The target is a plasmid stabilization system protein from Desulforamulus ruminis: MDENEKHYRVVISQHANGRMWKHFYFLARVSEKAAEQMLNTMLKDIRSLETLPMRNPFYESSYLPENKYRYLLSAQRYRIVYFIEKAESTVYVEDIEDCRQSY

The starting design was a 93-residue minibinder: MPISFAKLMERVIKRNSSGLFEFNSDLSKIDLSDLDSMTPEQLKDLADKVSAMREHYEEEARETNDPELGSLALQLGFIAGGLAFLAKEKEAQ

The two are predicted to dock like this:
């Protein structure tokens, strides 16, 4: 059995979908072209989790269990936060956070 | 001129159907045009309909191990989430 060719279903939670549209709309008020490019990039990156989703580093958070969630950087600004349910061959995308810098 | 969220959503769905989103005949039977004119209740009902389609294709993808059906379910989930978000934004007005 070839584990490297295993395909996962990718499911975006209602919370993550809402966050994605909020980011999209916020950016579109500045530039519609940039917002469309960000959305296209983000959805392609989410779909990339259909293969080898364990390739990305673990996500560290005070609100989530250790060694469960992983993340993928997308569009140079967002973290796609997900976990893998191997028994179901499914990736669950649970959040999309804005990585903005703070002072 | 800033585009409304509803018009932006319509443009994104239509523009990406040939590249990122591959719509099937079931989705094409749902009228996603003129979202600006829909009430929050109408948008919630539409979101529920699209979400039911997502659940159907997600279950079928799992049963058949078909990644293309999984991709379709992902697209439907995204659309349903946008419709629900738009409904919520309109209620806040």

The site spanned the target's helices and a neighboring strand. The helices offered the aromatic rings of Trp21, Phe24 and Tyr25, nonpolar Met20, Leu39 and Leu43, and charged Glu32, Glu36 and Arg47, while the strand contributed Arg9 through Ile12. The binder met this surface mainly with helices 1 and 4, with helix 3 beside the strand. All structures and binding effects here were computed, and none has been checked by experiment.

## Round 1: E58K/G82Y

Binder Glu58, on helix 3, formed a salt bridge with target Arg9 and rested against Val11, while Gly82 on helix 4 grazed target Trp21. The swaps were predicted to be very damaging. No reliable binding pose emerged, perhaps because lysine faced another positive charge or tyrosine lacked room.

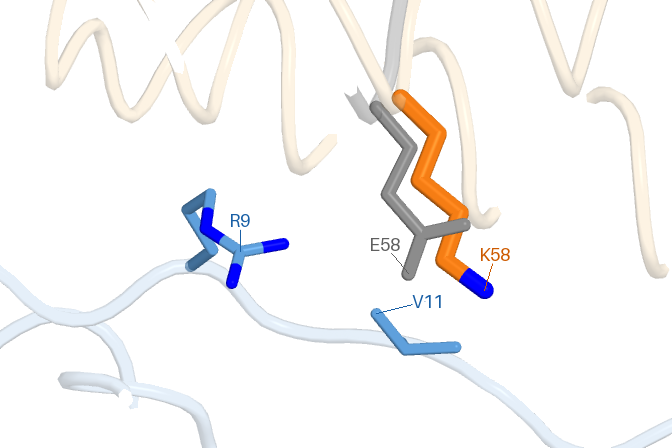
E58K overlaid on the earlier pose near Arg9 and Val11, with the old side chain gray, the new one orange and target residues blue. Dashes in these pictures mark polar contacts in a single prediction; a bond that most other predictions lack is treated as absent in the text.

## Round 2: L20K/P67Q

Leu20, on binder helix 1, had no lasting target contact, and Pro67 on helix 4 only brushed target His7. The calculation strongly disfavored the pair and could not place the binder with confidence. Such sparse contacts do not explain the loss.

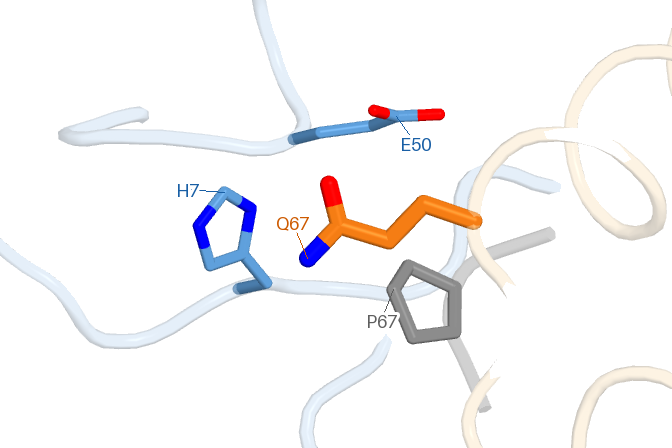
P67Q beside target His7 and Glu50.

## Round 3: L20F/F85R

Binder Leu20 changed along with Phe85, a helix 4 residue lying against target Trp21 and Lys22. This was predicted to be very harmful, leaving no dependable pose. Arginine may have suited the neighboring lysine poorly, though its effect cannot be separated from that of L20F.

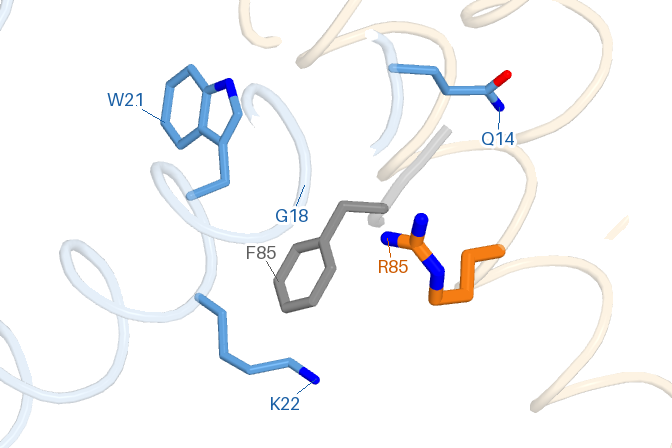
F85R overlaid on the earlier pose, near target Trp21 and Lys22.

## Round 4: L20Q/R54I

These swaps made binder Leu20 polar and replaced Arg54, which skimmed target Val11 from helix 3. They were heavily disfavored by the calculation, and the pose was uncertain. Every replacement of Leu20 had now accompanied a large loss, hinting that it supported the binder's own fold.

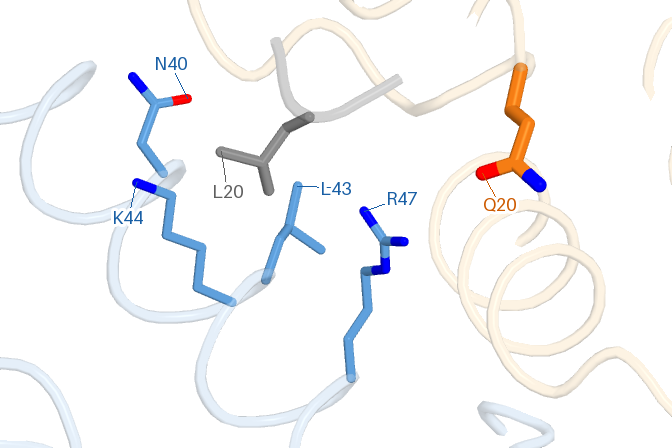
L20Q overlaid on the earlier pose, with target Asn40, Leu43, Lys44 and Arg47.

## Round 5: E58R/F78Y

Binder Glu58 paired with target Arg9, while Phe78 on helix 4 sat among target Met20, Trp21, Leu39 and Leu43. Replacing both was predicted to be severely damaging. No convincing complex formed, possibly because of charge repulsion or a hydroxyl forced into nonpolar surroundings. The starting sequence remained the best design so far.

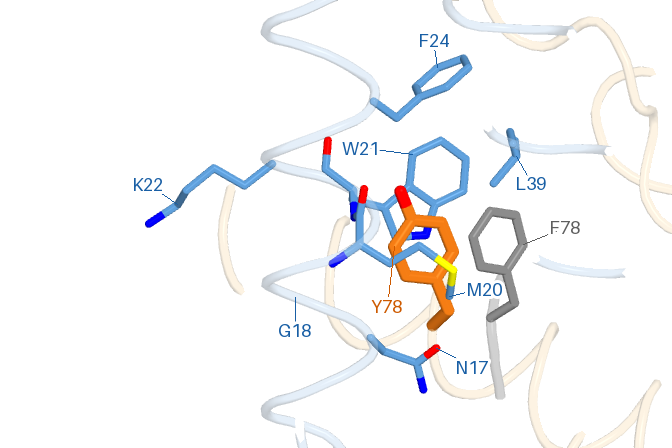
F78Y overlaid on the earlier pose, among target Met20, Trp21, Phe24 and Leu39.

## Round 6: R15H/E58W/F85Y

Binder Arg15, on helix 1, and Glu58 made salt bridges to target Glu36 and Arg9, respectively, and binder Phe85 touched target Trp21 and Lys22. The calculation strongly favored the trio, which became the best design so far.

Binder Trp58 lay against target Arg9, Val11 and Thr90, and binder Tyr85 kept the old contacts while adding target Tyr25. His15 only grazed target Asn40, but binder Leu8, Arg11 and Val12 picked up target Glu36. Broader aromatic packing plausibly helped, although no single swap can take the credit.

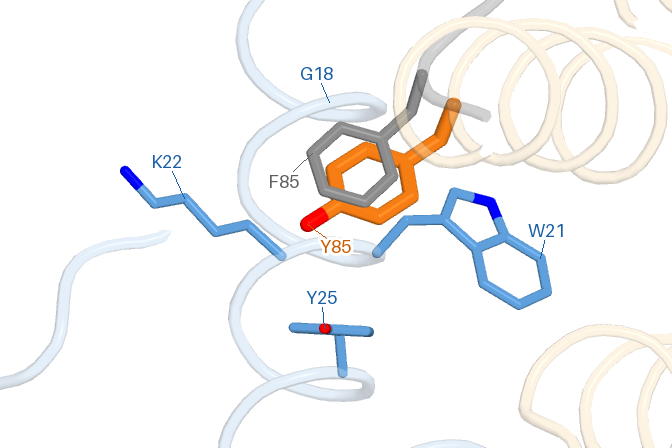
F85Y with target Trp21, Lys22 and Tyr25.

## Round 7: L8F/M9L/G77S

On binder helix 1, Leu8 touched target Phe24, Ala28, Glu32 and Glu36, and Met9 touched target Trp21. Gly77 on helix 4 made a backbone hydrogen bond to target Asn17. The swaps were predicted to be very harmful.

Leu9 and Ser77 kept their predecessors' contacts, but Phe8 traded the target glutamates for Trp21 and Ala35, and binder Arg11 lost its bridge to Glu36. The larger ring may have disturbed the seating of helix 1.

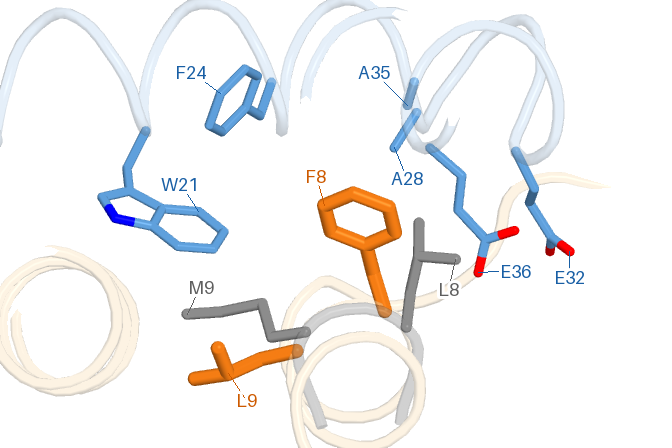
L8F and M9L near target Trp21, Phe24, Glu32 and Glu36.

## Round 8: N16Q/F78V

Asn16, on binder helix 1, hydrogen-bonded to target Asn40 and touched Leu43. Binder Phe78 occupied the nonpolar patch around target Met20 and Trp21. This pair was predicted to be advantageous and joined the round 6 swaps in the best design so far.

Gln16 preserved the asparagine's contacts. Val78 let go of target Leu39 but retained Met20, Leu43 and Trp21, including a backbone hydrogen bond to the last. Binder Met1, Pro2 and Met9 gained contacts with target Arg29, Glu32 and Phe24, respectively. The smaller valine, the longer glutamine or both may have let helix 1 settle more comfortably.

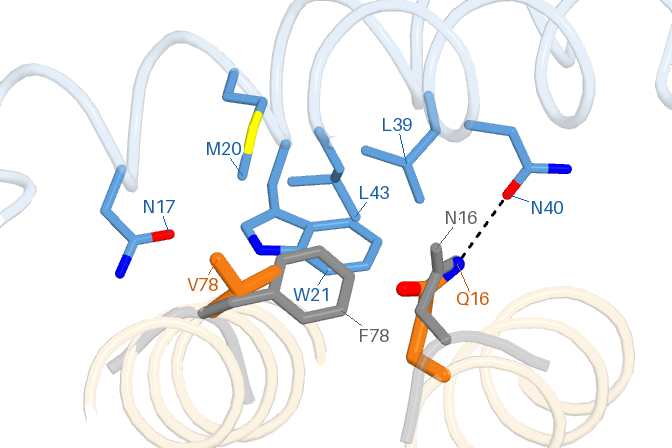
F78V and N16Q with target Met20, Trp21, Asn40 and Leu43.

## Round 9: L8F/H15K/R62K

Binder Leu8 now touched target Phe24, Glu32 and Glu36. His15 brushed target Asn40, and Arg62 on helix 3 leaned on target Arg9. The combination was strongly disfavored by the calculation.

The pose moved, with Phe8 against target Phe24, Tyr25 and Ala28. Lys15 formed a salt bridge to target Glu36, but Lys62 disengaged, as did the binder's first two residues. The new bridge apparently could not offset the rearrangement.

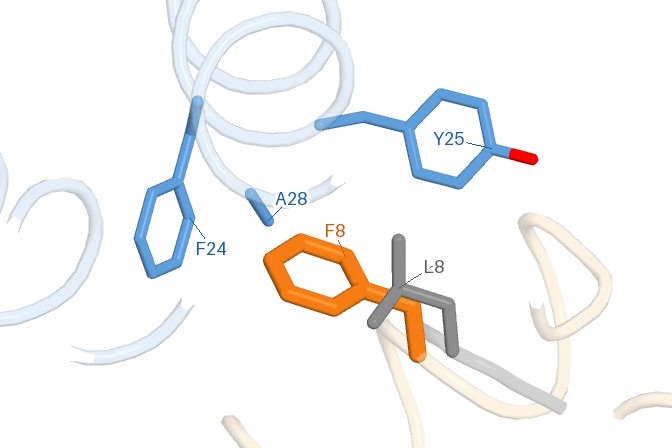
L8F near target Phe24, Tyr25 and Ala28, with the old binder overlaid on the new pose.

## Round 10: L8F/E89L

The swap at binder Leu8, beside target Phe24, came with one at Glu89, which met target Tyr25 from helix 4. Together they were predicted to be highly damaging. Both new side chains kept the old partners, and Phe8 added target Ala28. However, the contacts gained by binder Met1, Pro2 and Met9 in round 8 vanished, suggesting that the ring displaced its neighbors.

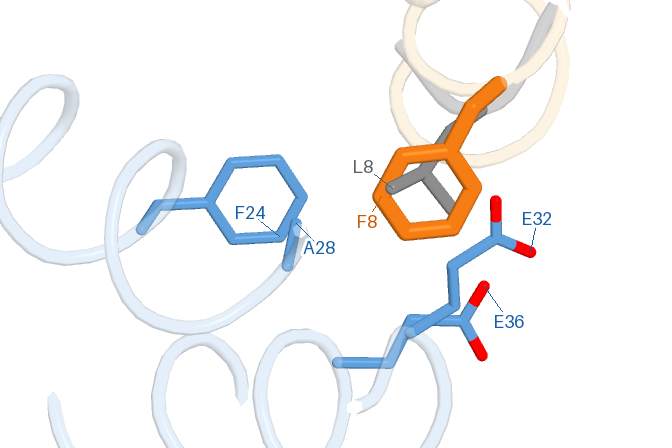
L8F with target Phe24, Ala28, Glu32 and Glu36.

## Round 11: L8F/G77A

Binder Leu8 lay against target Phe24 and the two glutamates, while Gly77 bonded through its backbone to target Asn17. The calculation disfavored these swaps by a wide margin. Ala77 kept the bond, but Phe8 lost target Glu36, binder Gln16 lost target Leu43, and the N-terminal contacts disappeared. Extra bulk at either position could have been responsible.

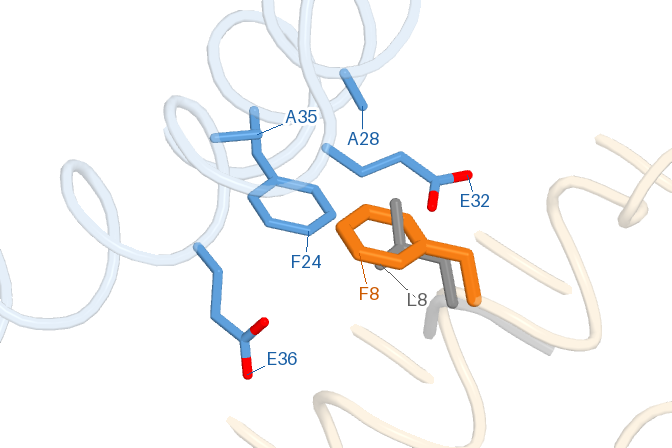
L8F among target Phe24, Ala28, Glu32, Ala35 and Glu36.

## Round 12: L8F/H15K/Q75I

Alongside binder Leu8 at target Phe24, this round changed His15 and helix 4's Gln75, which lightly touched target Asn40 and Arg47, respectively. It was predicted to be very harmful.

Lys15 again bridged to target Glu36, and Ile75 found no stable partner. Phe8 left the glutamates for target Trp21, Tyr25, Ala28 and Ala35, while binder Met1 and Pro2 came away. The ring seemed to gain contacts at its neighbors' expense.

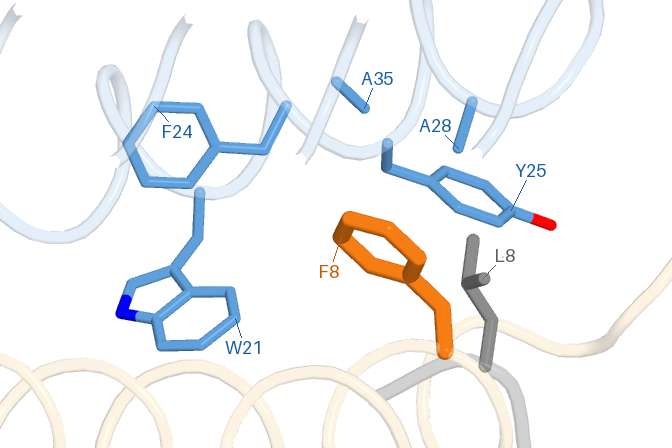
L8F near target Trp21, Phe24 and Tyr25, with the old binder overlaid on the new pose.

## Round 13: F5L/M9V/Y85Q

Binder Phe5 and Met9 on helix 1, together with Tyr85, covered target Trp21, Lys22, Phe24 and Tyr25. Their replacement was sharply disfavored by the calculation. The binder shifted, Leu5 lost steady contact, and Val9 and Gln85 held only target Trp21. The smaller side chains probably covered too little of the aromatic patch.

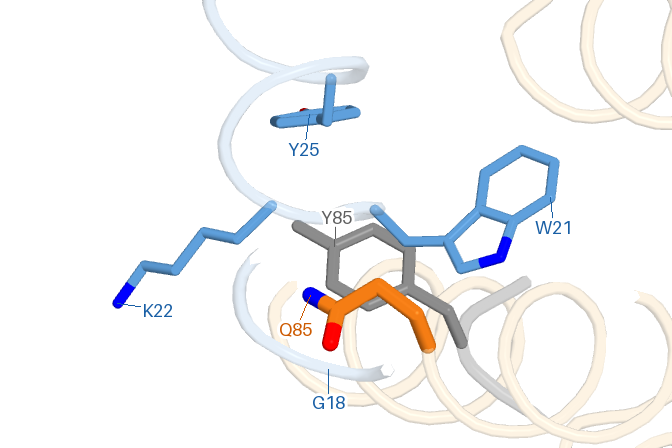
Y85Q beside target Trp21, Lys22 and Tyr25.

## Round 14: P67N/S71N/G82F

Along binder helix 4, Pro67 rested on target His7, Ser71 hydrogen-bonded to target Arg47, and Gly82 skimmed target Trp21. These swaps were predicted to be severely damaging, and no trustworthy pose remained. As in round 1, a ring replacing Gly82 may have crowded the interface, though neither round isolated it.

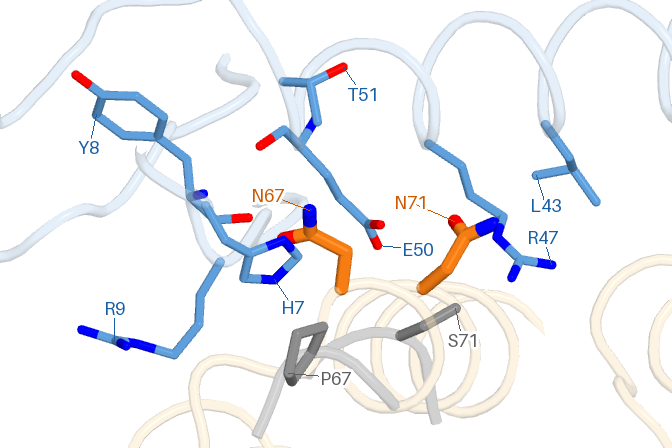
S71N and P67N overlaid on the earlier pose, near target His7, Arg47 and Glu50.

## Round 15: M1H/R11K/Q75V

Met1, in the binder's opening loop, touched target Arg29. Binder Arg11 bridged target Glu32 and Glu36, and Gln75 grazed target Arg47. The swaps were predicted to be tolerated, with essentially no change, and were not carried forward.

His1 and Val75 made no lasting contacts, and Lys11 bridged only to Glu36. New contacts may have compensated, as binder Val12 reached target Leu39 and binder Ser71 hydrogen-bonded to target Glu50.

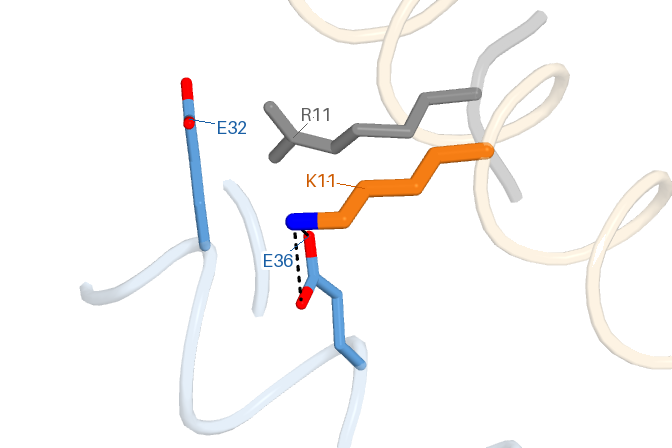
R11K with target Glu32 and Glu36.

## Round 16: R11Y/R62W/S71P

Binder Arg11 paired with the target glutamates, Arg62 lay against target Arg9, and Ser71 bonded to target Arg47. The calculation heavily disfavored this set and gave no clear pose. Tyrosine removed a complementary charge and proline may have distorted helix 4, but the cause remained unresolved.

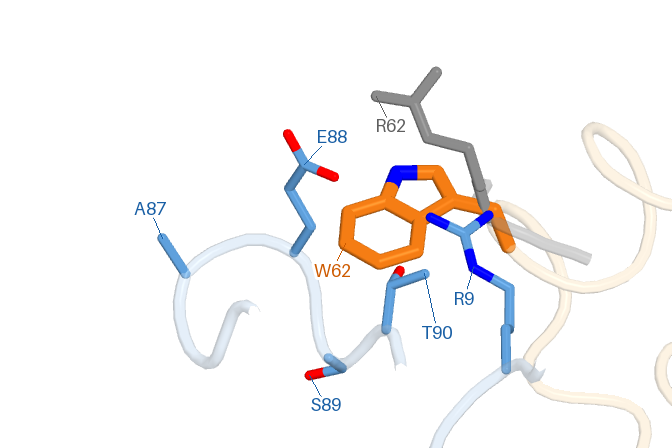
R62W near target Arg9, Glu88 and Thr90.

## Round 17: L8F/F23Y

On binder helix 1, Leu8 contacted target Phe24, Glu32 and Glu36, whereas Phe23 had no regular target partner. The pair was predicted to be very harmful. Tyr23 stayed off the interface, and Phe8 exchanged the glutamates for target Tyr25 and Ala28. The N-terminal contacts were lost, as was binder Asn65's hydrogen bond to target Arg9, again suggesting a poor fit for the ring.

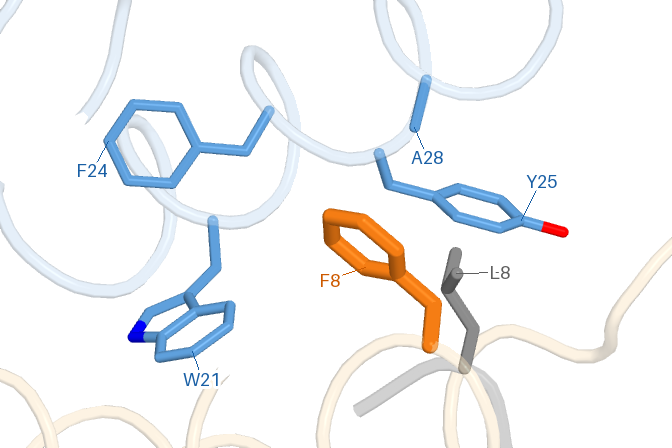
L8F beside target Trp21, Phe24, Tyr25 and Ala28, with the old binder overlaid on the new pose.

## Round 18: M1R/L8F/L74A

Binder Met1 touched target Arg29, Leu8 adjoined target Phe24, and Leu74 on helix 4 nestled among target Val10, Ile12, Ile46 and Arg47. The swaps were strongly disfavored by the calculation, with no reliable pose. Beyond any cost of Phe8, alanine probably left a cavity, and arginine may have repelled target Arg29.

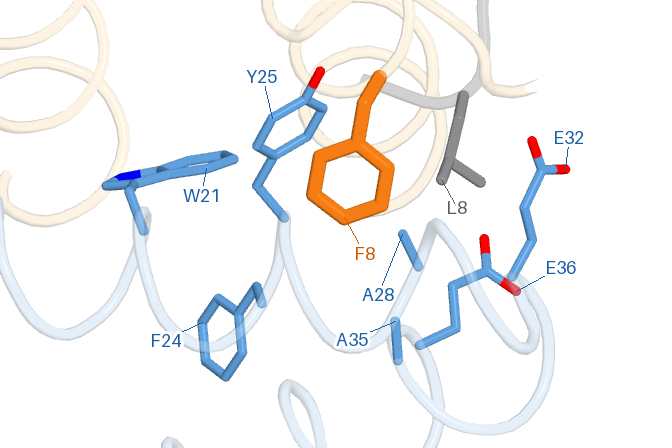
L8F with target Phe24, Ala28, Glu32 and Glu36.

## What the predictions favor

The best design overall came from round 8 and carried R15H/N16Q/E58W/F78V/F85Y. It was predicted to bind far better than the start, with a confidently modeled interface.

Its sequence was: MPISFAKLMERVIKHQSSGLFEFNSDLSKIDLSDLDSMTPEQLKDLADKVSAMREHYWEEARETNDPELGSLALQLGVIAGGLAYLAKEKEAQ

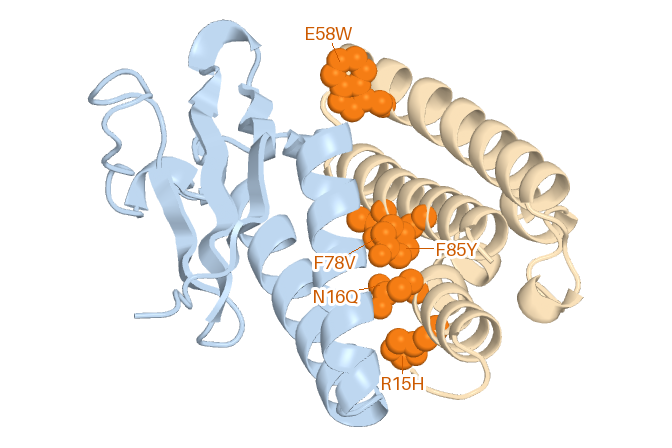
The final complex, with the target pale blue, the binder pale orange and side chains that differ from the start as orange spheres.

The predictions favored broad coverage of the target's Trp21, Phe24 and Tyr25, supplied by aromatic binder residues at 5 and 85 and by nonpolar Leu8, Met9 and Val12. Binder Leu74 and Val78 filled the adjoining hydrophobic surface, and Trp58 covered target Val11. Around this core, a positive residue at binder position 11, either arginine or lysine, suited the target's acidic edge, while binder Gln16 and Ser71 offered hydrogen bonds to target Asn40 and Arg47.

Because swaps always came in groups, the warnings are inferences. The clearest is to avoid phenylalanine at binder position 8, which accompanied a large predicted loss in every combination. The predictions also argued against replacing Leu20, putting rings at 82 or positive charges at 58, and trimming Leu74 or the side chains covering the target's aromatic patch.